Biochemist: The target is a bacterial dinitrogenase iron-molybdenum cofactor biosynthesis domain-containing protein.

Its sequence is: MKIAIPIFKDRVAPHFGSSSEVLLVEIRSGSVHQEAKWDVGGQGPLEMARRLLDLGVDKIICGGIDRFYREWLINKGVSVDDNRKGKASEIIQKMLRDKKMFSPLKKGGN

The starting nanobody is: QVQLVETGGGLVQPGGSLRLSCTASGFSLSSYTARWVRQAPGKGLEWLSGINGDGRMTTYADSVKGRFTISRDNAKNTLYLQMNSLQPDDTAVYFCAAQPDSFRSFWFDDLGIPYWGQGTQVTVSS

Co-folded model of the target and the binder:
């Protein structure tokens, strides 16, 4: 699973297109497989959304996002987890812990 | 003639530093995502770090994050790996690799076959 988090000084940026940096994280087998920092240069929300689609990200974790860009991304098959705050690394680690706690038990799995 | 040539390997004591270089010929490295990969004795390939063509995206494996720094000098058509705080477990053959730059080339979802260097030996021993 490939995740993008627009950041400002290692924290989730308050607004989706306002940051100059994006943290890129790939999760494999319940752990961080690789992590990259991308200096996007403050391109605004339209260009940010287009470039994240080109990267083939599965999920965006962000702060505030205009409904137009949120819906456009969702329509392209990207999961959007908006209105998040705090250190991006802590959000990723919490997500990994919660995923392990909620690992699918076979419901109806015989 | 497309080539990648690594230099700068050698013997270094624990806690020491070393700078590897990888010079491309026959193509412009500025259009390529470049990576450092190592192979310790008896082990598989370990991806270490990557940098895209314009240098704006960098990535590091957890094992080297904070100790190793990838950089590029497009004017010299050269990729670098600065290695600090070296430990015996860093002993390996170090390779550079380059593939056409794309946003997807950062993910290990292989979108092509990279060019590979021949490797340079790094030995960390007291």
């Amino acid at each position: 699973m490939k995740i993008a988090i627009p950041i400002f000084k290692d924290r989730v940026a308050p607004h989706f297109g306002s940051s100059s940096e994006v943290l890129l994280v790939e999760i494999r087998s319940g752990s961080v497989h690789q992590e990259a920092k991308w200096d996007v240069g403050g391109q605004g929300p339209l260009e940010m959304a287009r470039r994240l689609l080109d990267l083939g990200v599965d999920k965006i974790i962000c702060g505030g996002i205009d409904r137009f860009y949120r819906e456009w991304l969702i329509n392209k098959g990207v999961s959007v987890d908006d209105n998040r705050k705090g250190k991006a690394s802590e959000i990723i680690q919490k997500m990994l812990r919660d995923k392990k706690m909620f690992s699918p038990l076979k419901k109806g799995g015989n | 003639q497309v080539q990648l040539v690594e230099t700068g390997g050698g013997l270094v004591q624990p806690g020491g530093s070393l700078r590897l270089s990888c010079t491309a010929s026959g193509f412009s490295l500025s259009s390529y995502t470049a990576r450092w990969v190592r192979q310790a004795p008896g082990k598989g390939l370990e991806w270490l770090s990557g940098i895209n063509g314009d240098g704006r995206m960098t990535t590091y494996a957890d094992s080297v994050k904070g100790r190793f720094t990838i950089s590029r000098d497009n004017a010299k058509n050269t990729l670098y790996l600065q290695m600090n705080s070296l430990q015996p477990d860093d002993t390996a053959v170090y390779f550079c690799a380059a593939q056409p730059d794309s946003f997807r080339s950062f993910w290990f979802d292989d979108l092509g076959i990279p060019y590979w260097g021949q490797g340079t030996q790094v030995t960390v021993s007291s």

Structural biologist: All the structures and binding effects we discuss are computed predictions rather than measurements.

Biochemist: With each chain numbered sequentially, the first trial is p.Met57Ile in the binder's CDR2. What happens?

Structural biologist: The starting design has no reliable placement on the target, so Met57's contacts are unknown. The edit is predicted to boost binding, and this variant becomes the working design. Ile57 rests against target Trp38, where a branched, less flexible side chain may help settle the loop.

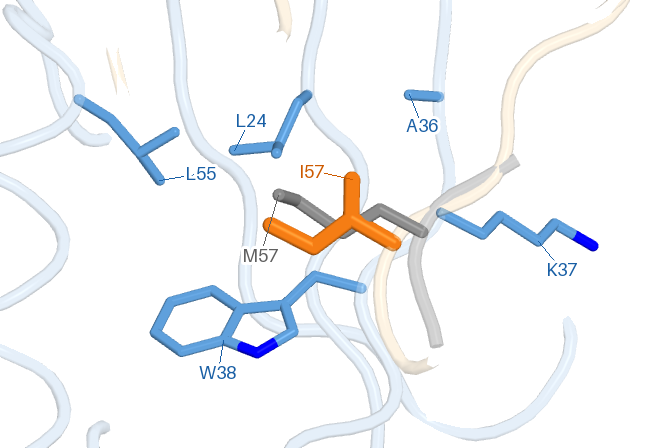
The p.Met57Ile site, with the old side chain gray, the new one orange and target residues, including Leu24, Trp38 and Leu55, blue. Throughout, dashed lines are the polar contacts of just the one model drawn; some don't hold up in repeat predictions, and the text doesn't count them.

Biochemist: What about p.Asp109Ser in CDR3?

Structural biologist: Asp109 forms a salt bridge with target Arg28 but lies near the negative charge of target Glu26. Predicted affinity increases, and the edit is kept. Ser109 hydrogen-bonds to Glu26, probably turning repulsion into attraction. Binder Asp110 also gains a salt bridge with target Lys2. Packing on target Leu55 passes from binder Phe103 to Arg104, and a backbone hydrogen bond to target Gln34 passes from binder Trp107 to Phe108.

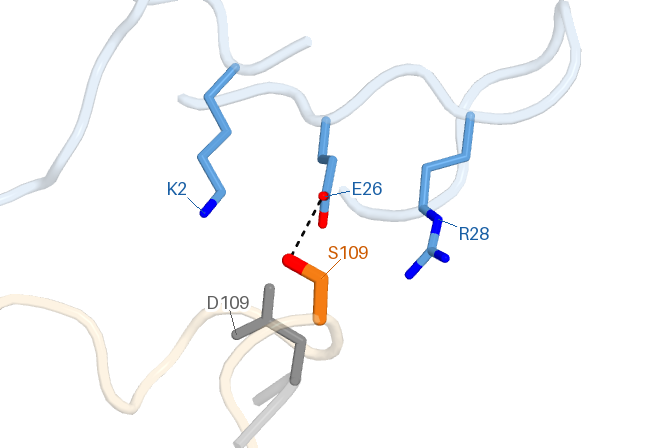
The p.Asp109Ser edit beside target Lys2, Glu26 and Arg28.

Biochemist: How does p.Ala34Met in CDR1 fare?

Structural biologist: Ala34 makes no consistent contact with the target. Computed binding goes down, so alanine stays. Methionine finds no partner either, while binder Arg104 and Phe106 lose their packing against target Leu55. The added bulk may disturb CDR3 indirectly.

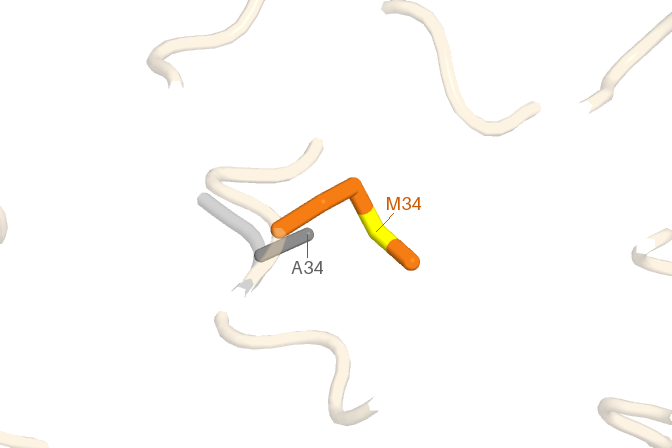
The p.Ala34Met edit, with no target residue near enough to draw.

Biochemist: And the charge reversal p.Arg104Asp?

Structural biologist: Arg104, in CDR3, leans on target Leu55 and sits near target Lys2, which is also positive. The edit is predicted to diminish binding and is dropped. Asp104 has no lasting target contact, binder Phe106 leaves target Leu24 and Leu55, and binder Ser109 loses its bond to target Glu26. Arginine's long side chain apparently matters more than relieving the repulsion.

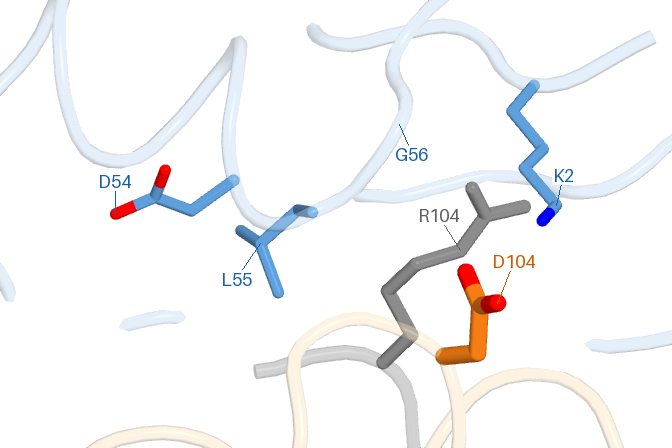
The p.Arg104Asp edit with target Lys2, Asp54, Leu55 and Gly56.

Biochemist: What does returning to methionine with p.Ile57Met do?

Structural biologist: Ile57 at this stage touches target Leu24, Trp38 and Leu55. Predicted affinity decreases, so isoleucine remains. Met57 keeps Trp38 and Leu55 but misses Leu24. Binder Phe103 gains contact with Leu55, but binder Arg104 and Phe106 lose it, and Phe106 also loses Leu24. Isoleucine's shape seems to organize this hydrophobic patch better.

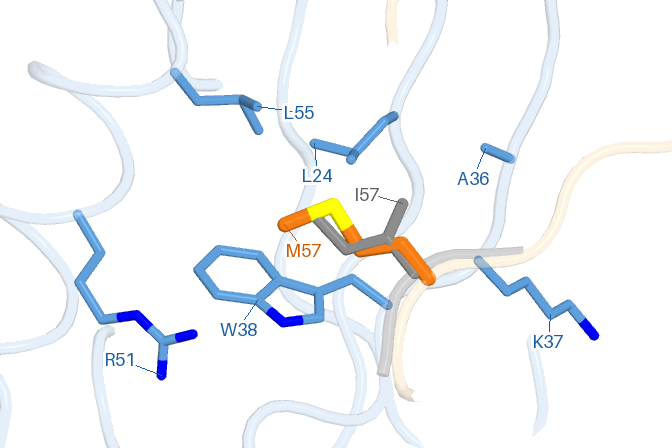
The p.Ile57Met edit among target residues including Leu24, Trp38 and Leu55.

Biochemist: What comes of p.Thr59Met, also in CDR2?

Structural biologist: Thr59 hydrogen-bonds to the backbone of target Glu35 and sits against target Ala36. Computed binding goes down, and the edit is set aside. Met59 preserves the packing but lacks the hydrogen bond, which suggests that threonine's hydroxyl is the useful feature.

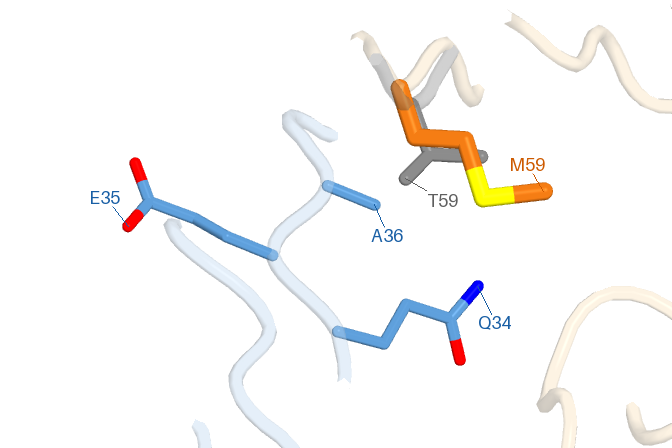
The p.Thr59Met edit alongside target Gln34, Glu35 and Ala36.

Biochemist: How about p.Phe108Leu in CDR3?

Structural biologist: Phe108 lies against target His33 and Gln34, and its backbone hydrogen-bonds to Gln34. Predicted affinity increases, and leucine joins the working design. Leu108 keeps its interactions with Gln34 and gives up His33. A smaller side chain may fit more easily, though the contacts alone don't explain the gain.

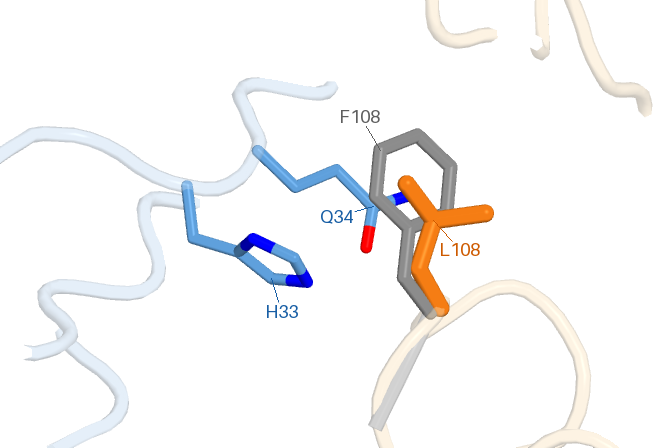
The p.Phe108Leu edit next to target His33 and Gln34.

Biochemist: And p.Phe106Ile in the same loop?

Structural biologist: Phe106 contacts target Leu24, Ala36 and Leu55, with a backbone hydrogen bond to target Gln34. Computed binding goes up, so this edit is carried forward. Ile106 retains only the backbone bond. Binder Phe103 now reaches target Arg51 and Leu55, while binder Arg104 loses touch with target Gly56. Removing the ring may let the loop seat Phe103 better.

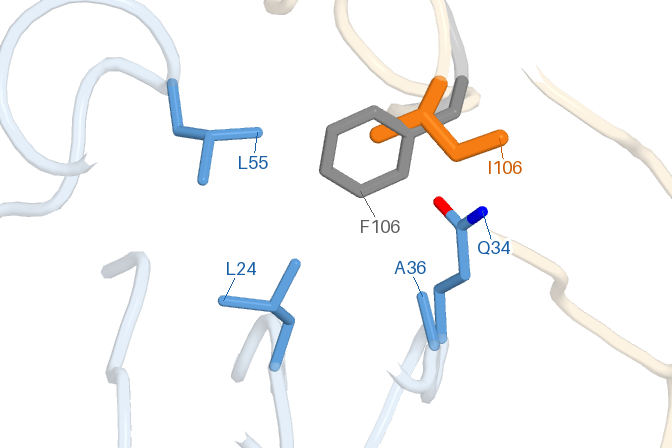
The p.Phe106Ile edit with target Leu24, Gln34, Ala36 and Leu55.

Biochemist: Then what does p.Phe103Leu do?

Structural biologist: Phe103 covers Arg51, Asp54 and Leu55 on a target helix. Predicted affinity is essentially unchanged, and the working design keeps phenylalanine. Leu103 covers the same residues, so an aromatic ring seems unnecessary. Target Arg51 gains a salt bridge with the binder's own Asp54 but also comes near the positive binder Arg56, effects that may offset each other.

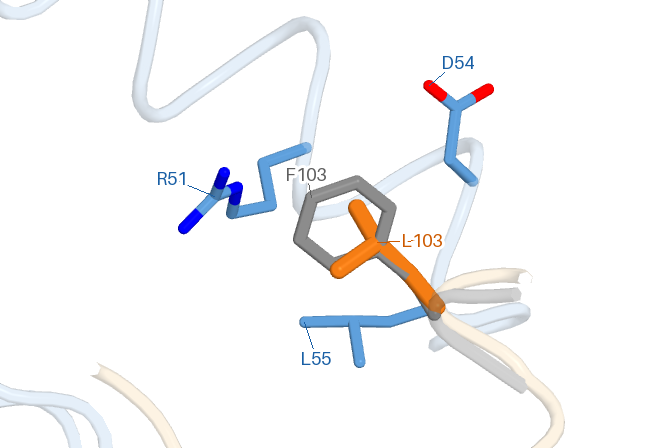
The p.Phe103Leu edit facing target Arg51, Asp54 and Leu55.

Biochemist: What if position 104 turns hydrophobic, with p.Arg104Leu?

Structural biologist: Arg104 still rests on target Leu55, close to the like charge of target Lys2. Computed binding goes down sharply, and arginine stays. Leu104 keeps the Leu55 contact, and the backbone of binder Leu108 gains a hydrogen bond to target Arg28. However, binder Ser109 and Asp110 lose their links to target Glu26 and Lys2, respectively. Both replacements of Arg104 cost the Ser109 bond, so arginine probably supports the loop's shape.

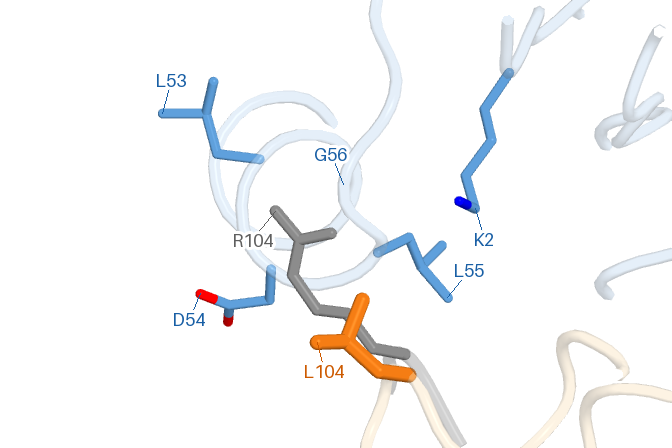
The p.Arg104Leu edit near target residues including Lys2, Leu55 and Gly56.

Biochemist: Does p.Asp110Glu change anything?

Structural biologist: Asp110 is the CDR3 residue that forms a salt bridge with target Lys2. Computed binding holds about level, so aspartate is retained. Glu110 makes the same bridge, suggesting that either length of acidic side chain serves.

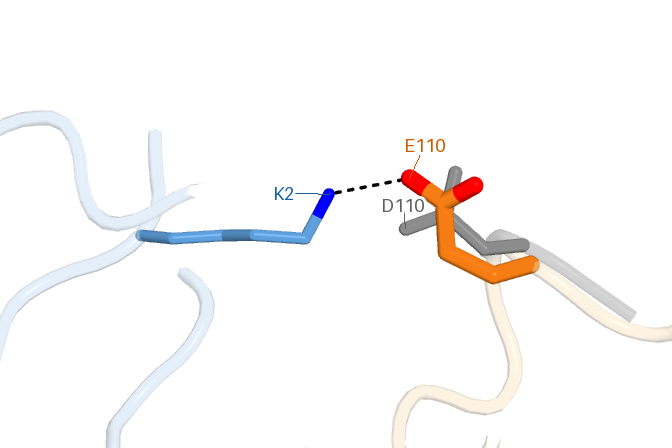
The p.Asp110Glu edit beside target Lys2.

Biochemist: What happens with p.Ser109Asp, now that the loop around it differs?

Structural biologist: Ser109 has its hydrogen bond to target Glu26. The edit is predicted to diminish binding greatly and is not kept. Asp109 presses against Glu26 without that bond, and its earlier salt bridge with target Arg28 does not return. Repulsion between the carboxylates is the likely cause.

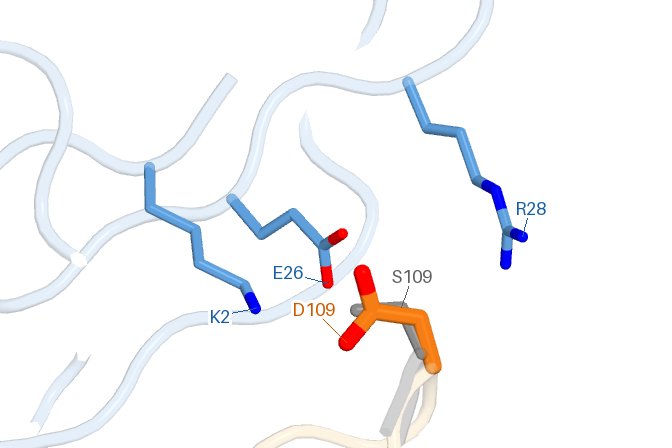
The p.Ser109Asp edit with target Lys2, Glu26 and Arg28.

Biochemist: How does the aromatic swap p.Trp107Tyr turn out?

Structural biologist: Trp107, in CDR3, spreads across target Lys2, Leu24, Val25 and Glu26 and hydrogen-bonds to the backbone of target Leu55. Predicted affinity decreases steeply, so tryptophan remains. Tyr107 holds only Lys2, although binder Arg56 adds packing against target Asp39. The smaller ring probably cannot reproduce the indole's broad surface or the position of its NH donor.

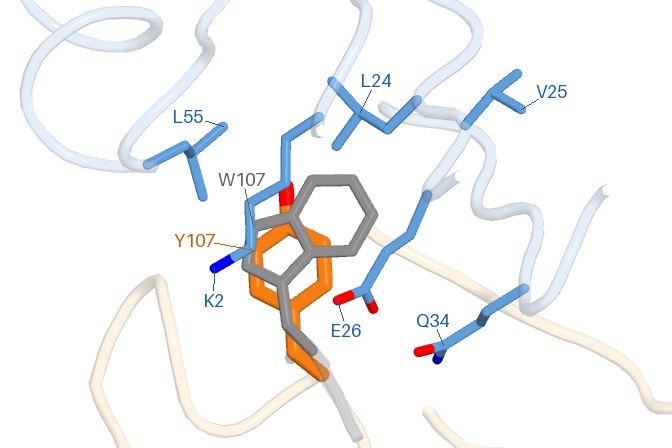
The p.Trp107Tyr edit amid target Lys2, Leu24, Val25, Glu26, Gln34 and Leu55.

Biochemist: Back in CDR2, what about p.Arg56Trp?

Structural biologist: Arg56 engages target Asp39 through a salt bridge, a hydrogen bond to its backbone and backbone-to-backbone pairing. Computed binding goes down, and the edit is discarded. Trp56 keeps the backbone pairing and lies against target Trp38, but that packing apparently fails to repay the loss of arginine's polar interactions.

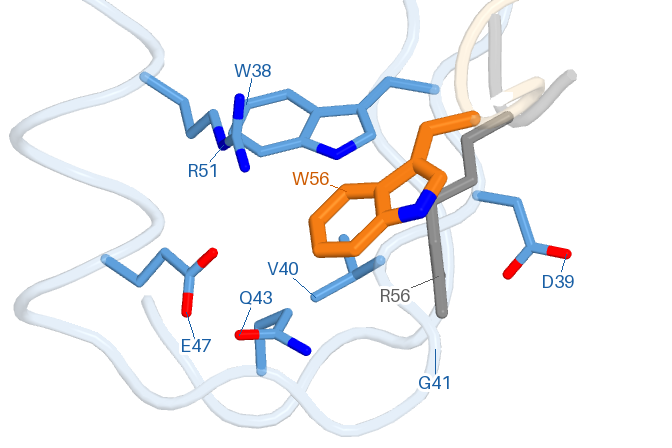
The p.Arg56Trp edit near target residues including Trp38, Asp39 and Arg51.

Biochemist: And tryptophan next door, with p.Ile57Trp?

Structural biologist: In the current working design, Ile57 touches target Trp38. Predicted affinity decreases by a wide margin, so isoleucine stays. Trp57 still meets Trp38, binder Tyr60 gains backbone pairing with target Glu35, and binder Ile106 reaches target Leu24 and Ala36. Yet binder Thr59 loses a hydrogen bond to target Gln34, and binder Phe103 leaves target Arg51 and Leu55. The large ring may force a less favorable arrangement of both loops.

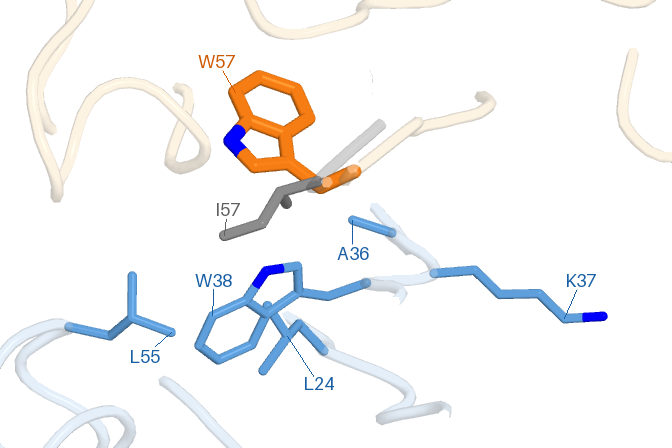
The p.Ile57Trp edit with target Leu24, Ala36, Lys37, Trp38 and Leu55.

Biochemist: What does p.Pro100Arg do in CDR3?

Structural biologist: Pro100 has no persistent partner on the target. Computed binding stays about the same, and proline is kept. Arg100 finds no partner either, which probably explains why so different a side chain is tolerated.

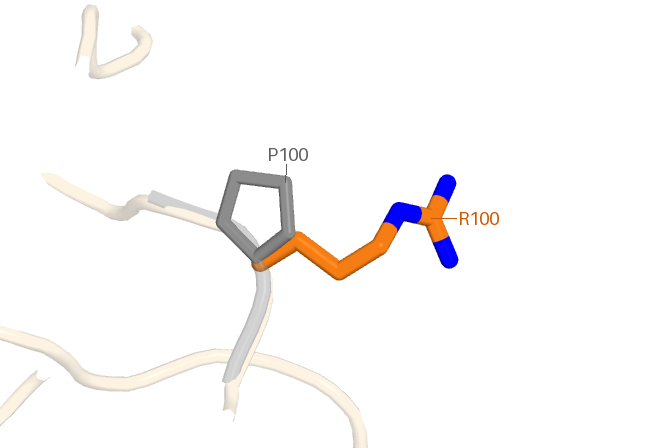
The p.Pro100Arg edit, with no target residue within drawing range.

Biochemist: Which design comes out best overall?

Structural biologist: The one carrying p.Met57Ile/p.Phe106Ile/p.Phe108Leu/p.Asp109Ser. Its predicted binding is far better than that of the start, and its interface is modelled with confidence.

Its sequence is: QVQLVETGGGLVQPGGSLRLSCTASGFSLSSYTARWVRQAPGKGLEWLSGINGDGRITTYADSVKGRFTISRDNAKNTLYLQMNSLQPDDTAVYFCAAQPDSFRSIWLSDLGIPYWGQGTQVTVSS

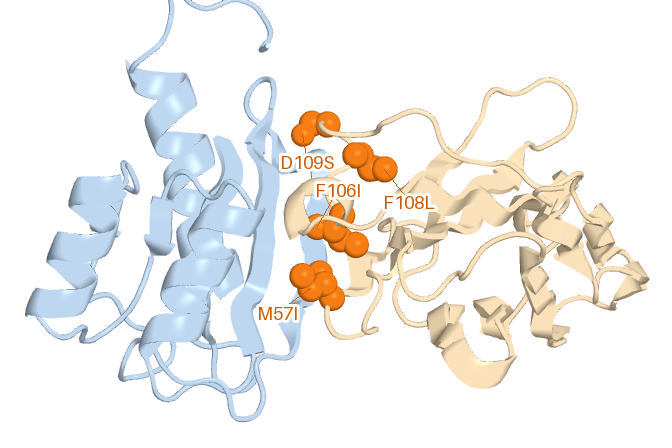
The whole final complex, with the target pale blue, the binder pale orange and side chains that differ from the start as orange spheres.

Biochemist: So what does this target want from a binder?

Structural biologist: The predictions favor a CDR2 that runs along the target strand from Gln34 to Asp39. Binder Thr58 pairs its backbone with target Lys37, and framework Lys65 forms a salt bridge with target Glu35, though no trial varies either. The preferred binder side chains are arginine at 56 for target Asp39, compact, branched isoleucine at 57 for target Trp38, and hydroxyl-bearing threonine at 59 for target Gln34 and Glu35.

In CDR3, they favor tryptophan at 107, small neutral serine at 109 facing target Glu26, and arginine at 104 despite nearby target Lys2. Aliphatic residues do better than phenylalanine at 106 and 108, whose backbones bond to target Gln34. Position 103 accepts phenylalanine or leucine against the target helix, and 110 accepts either acid opposite Lys2.

The largest predicted penalties come from aspartate at 109, tyrosine at 107, leucine at 104 and tryptophan at 57. The predictions also argue against aspartate at 104, tryptophan at 56 and methionine at binder positions 34, 57 or 59.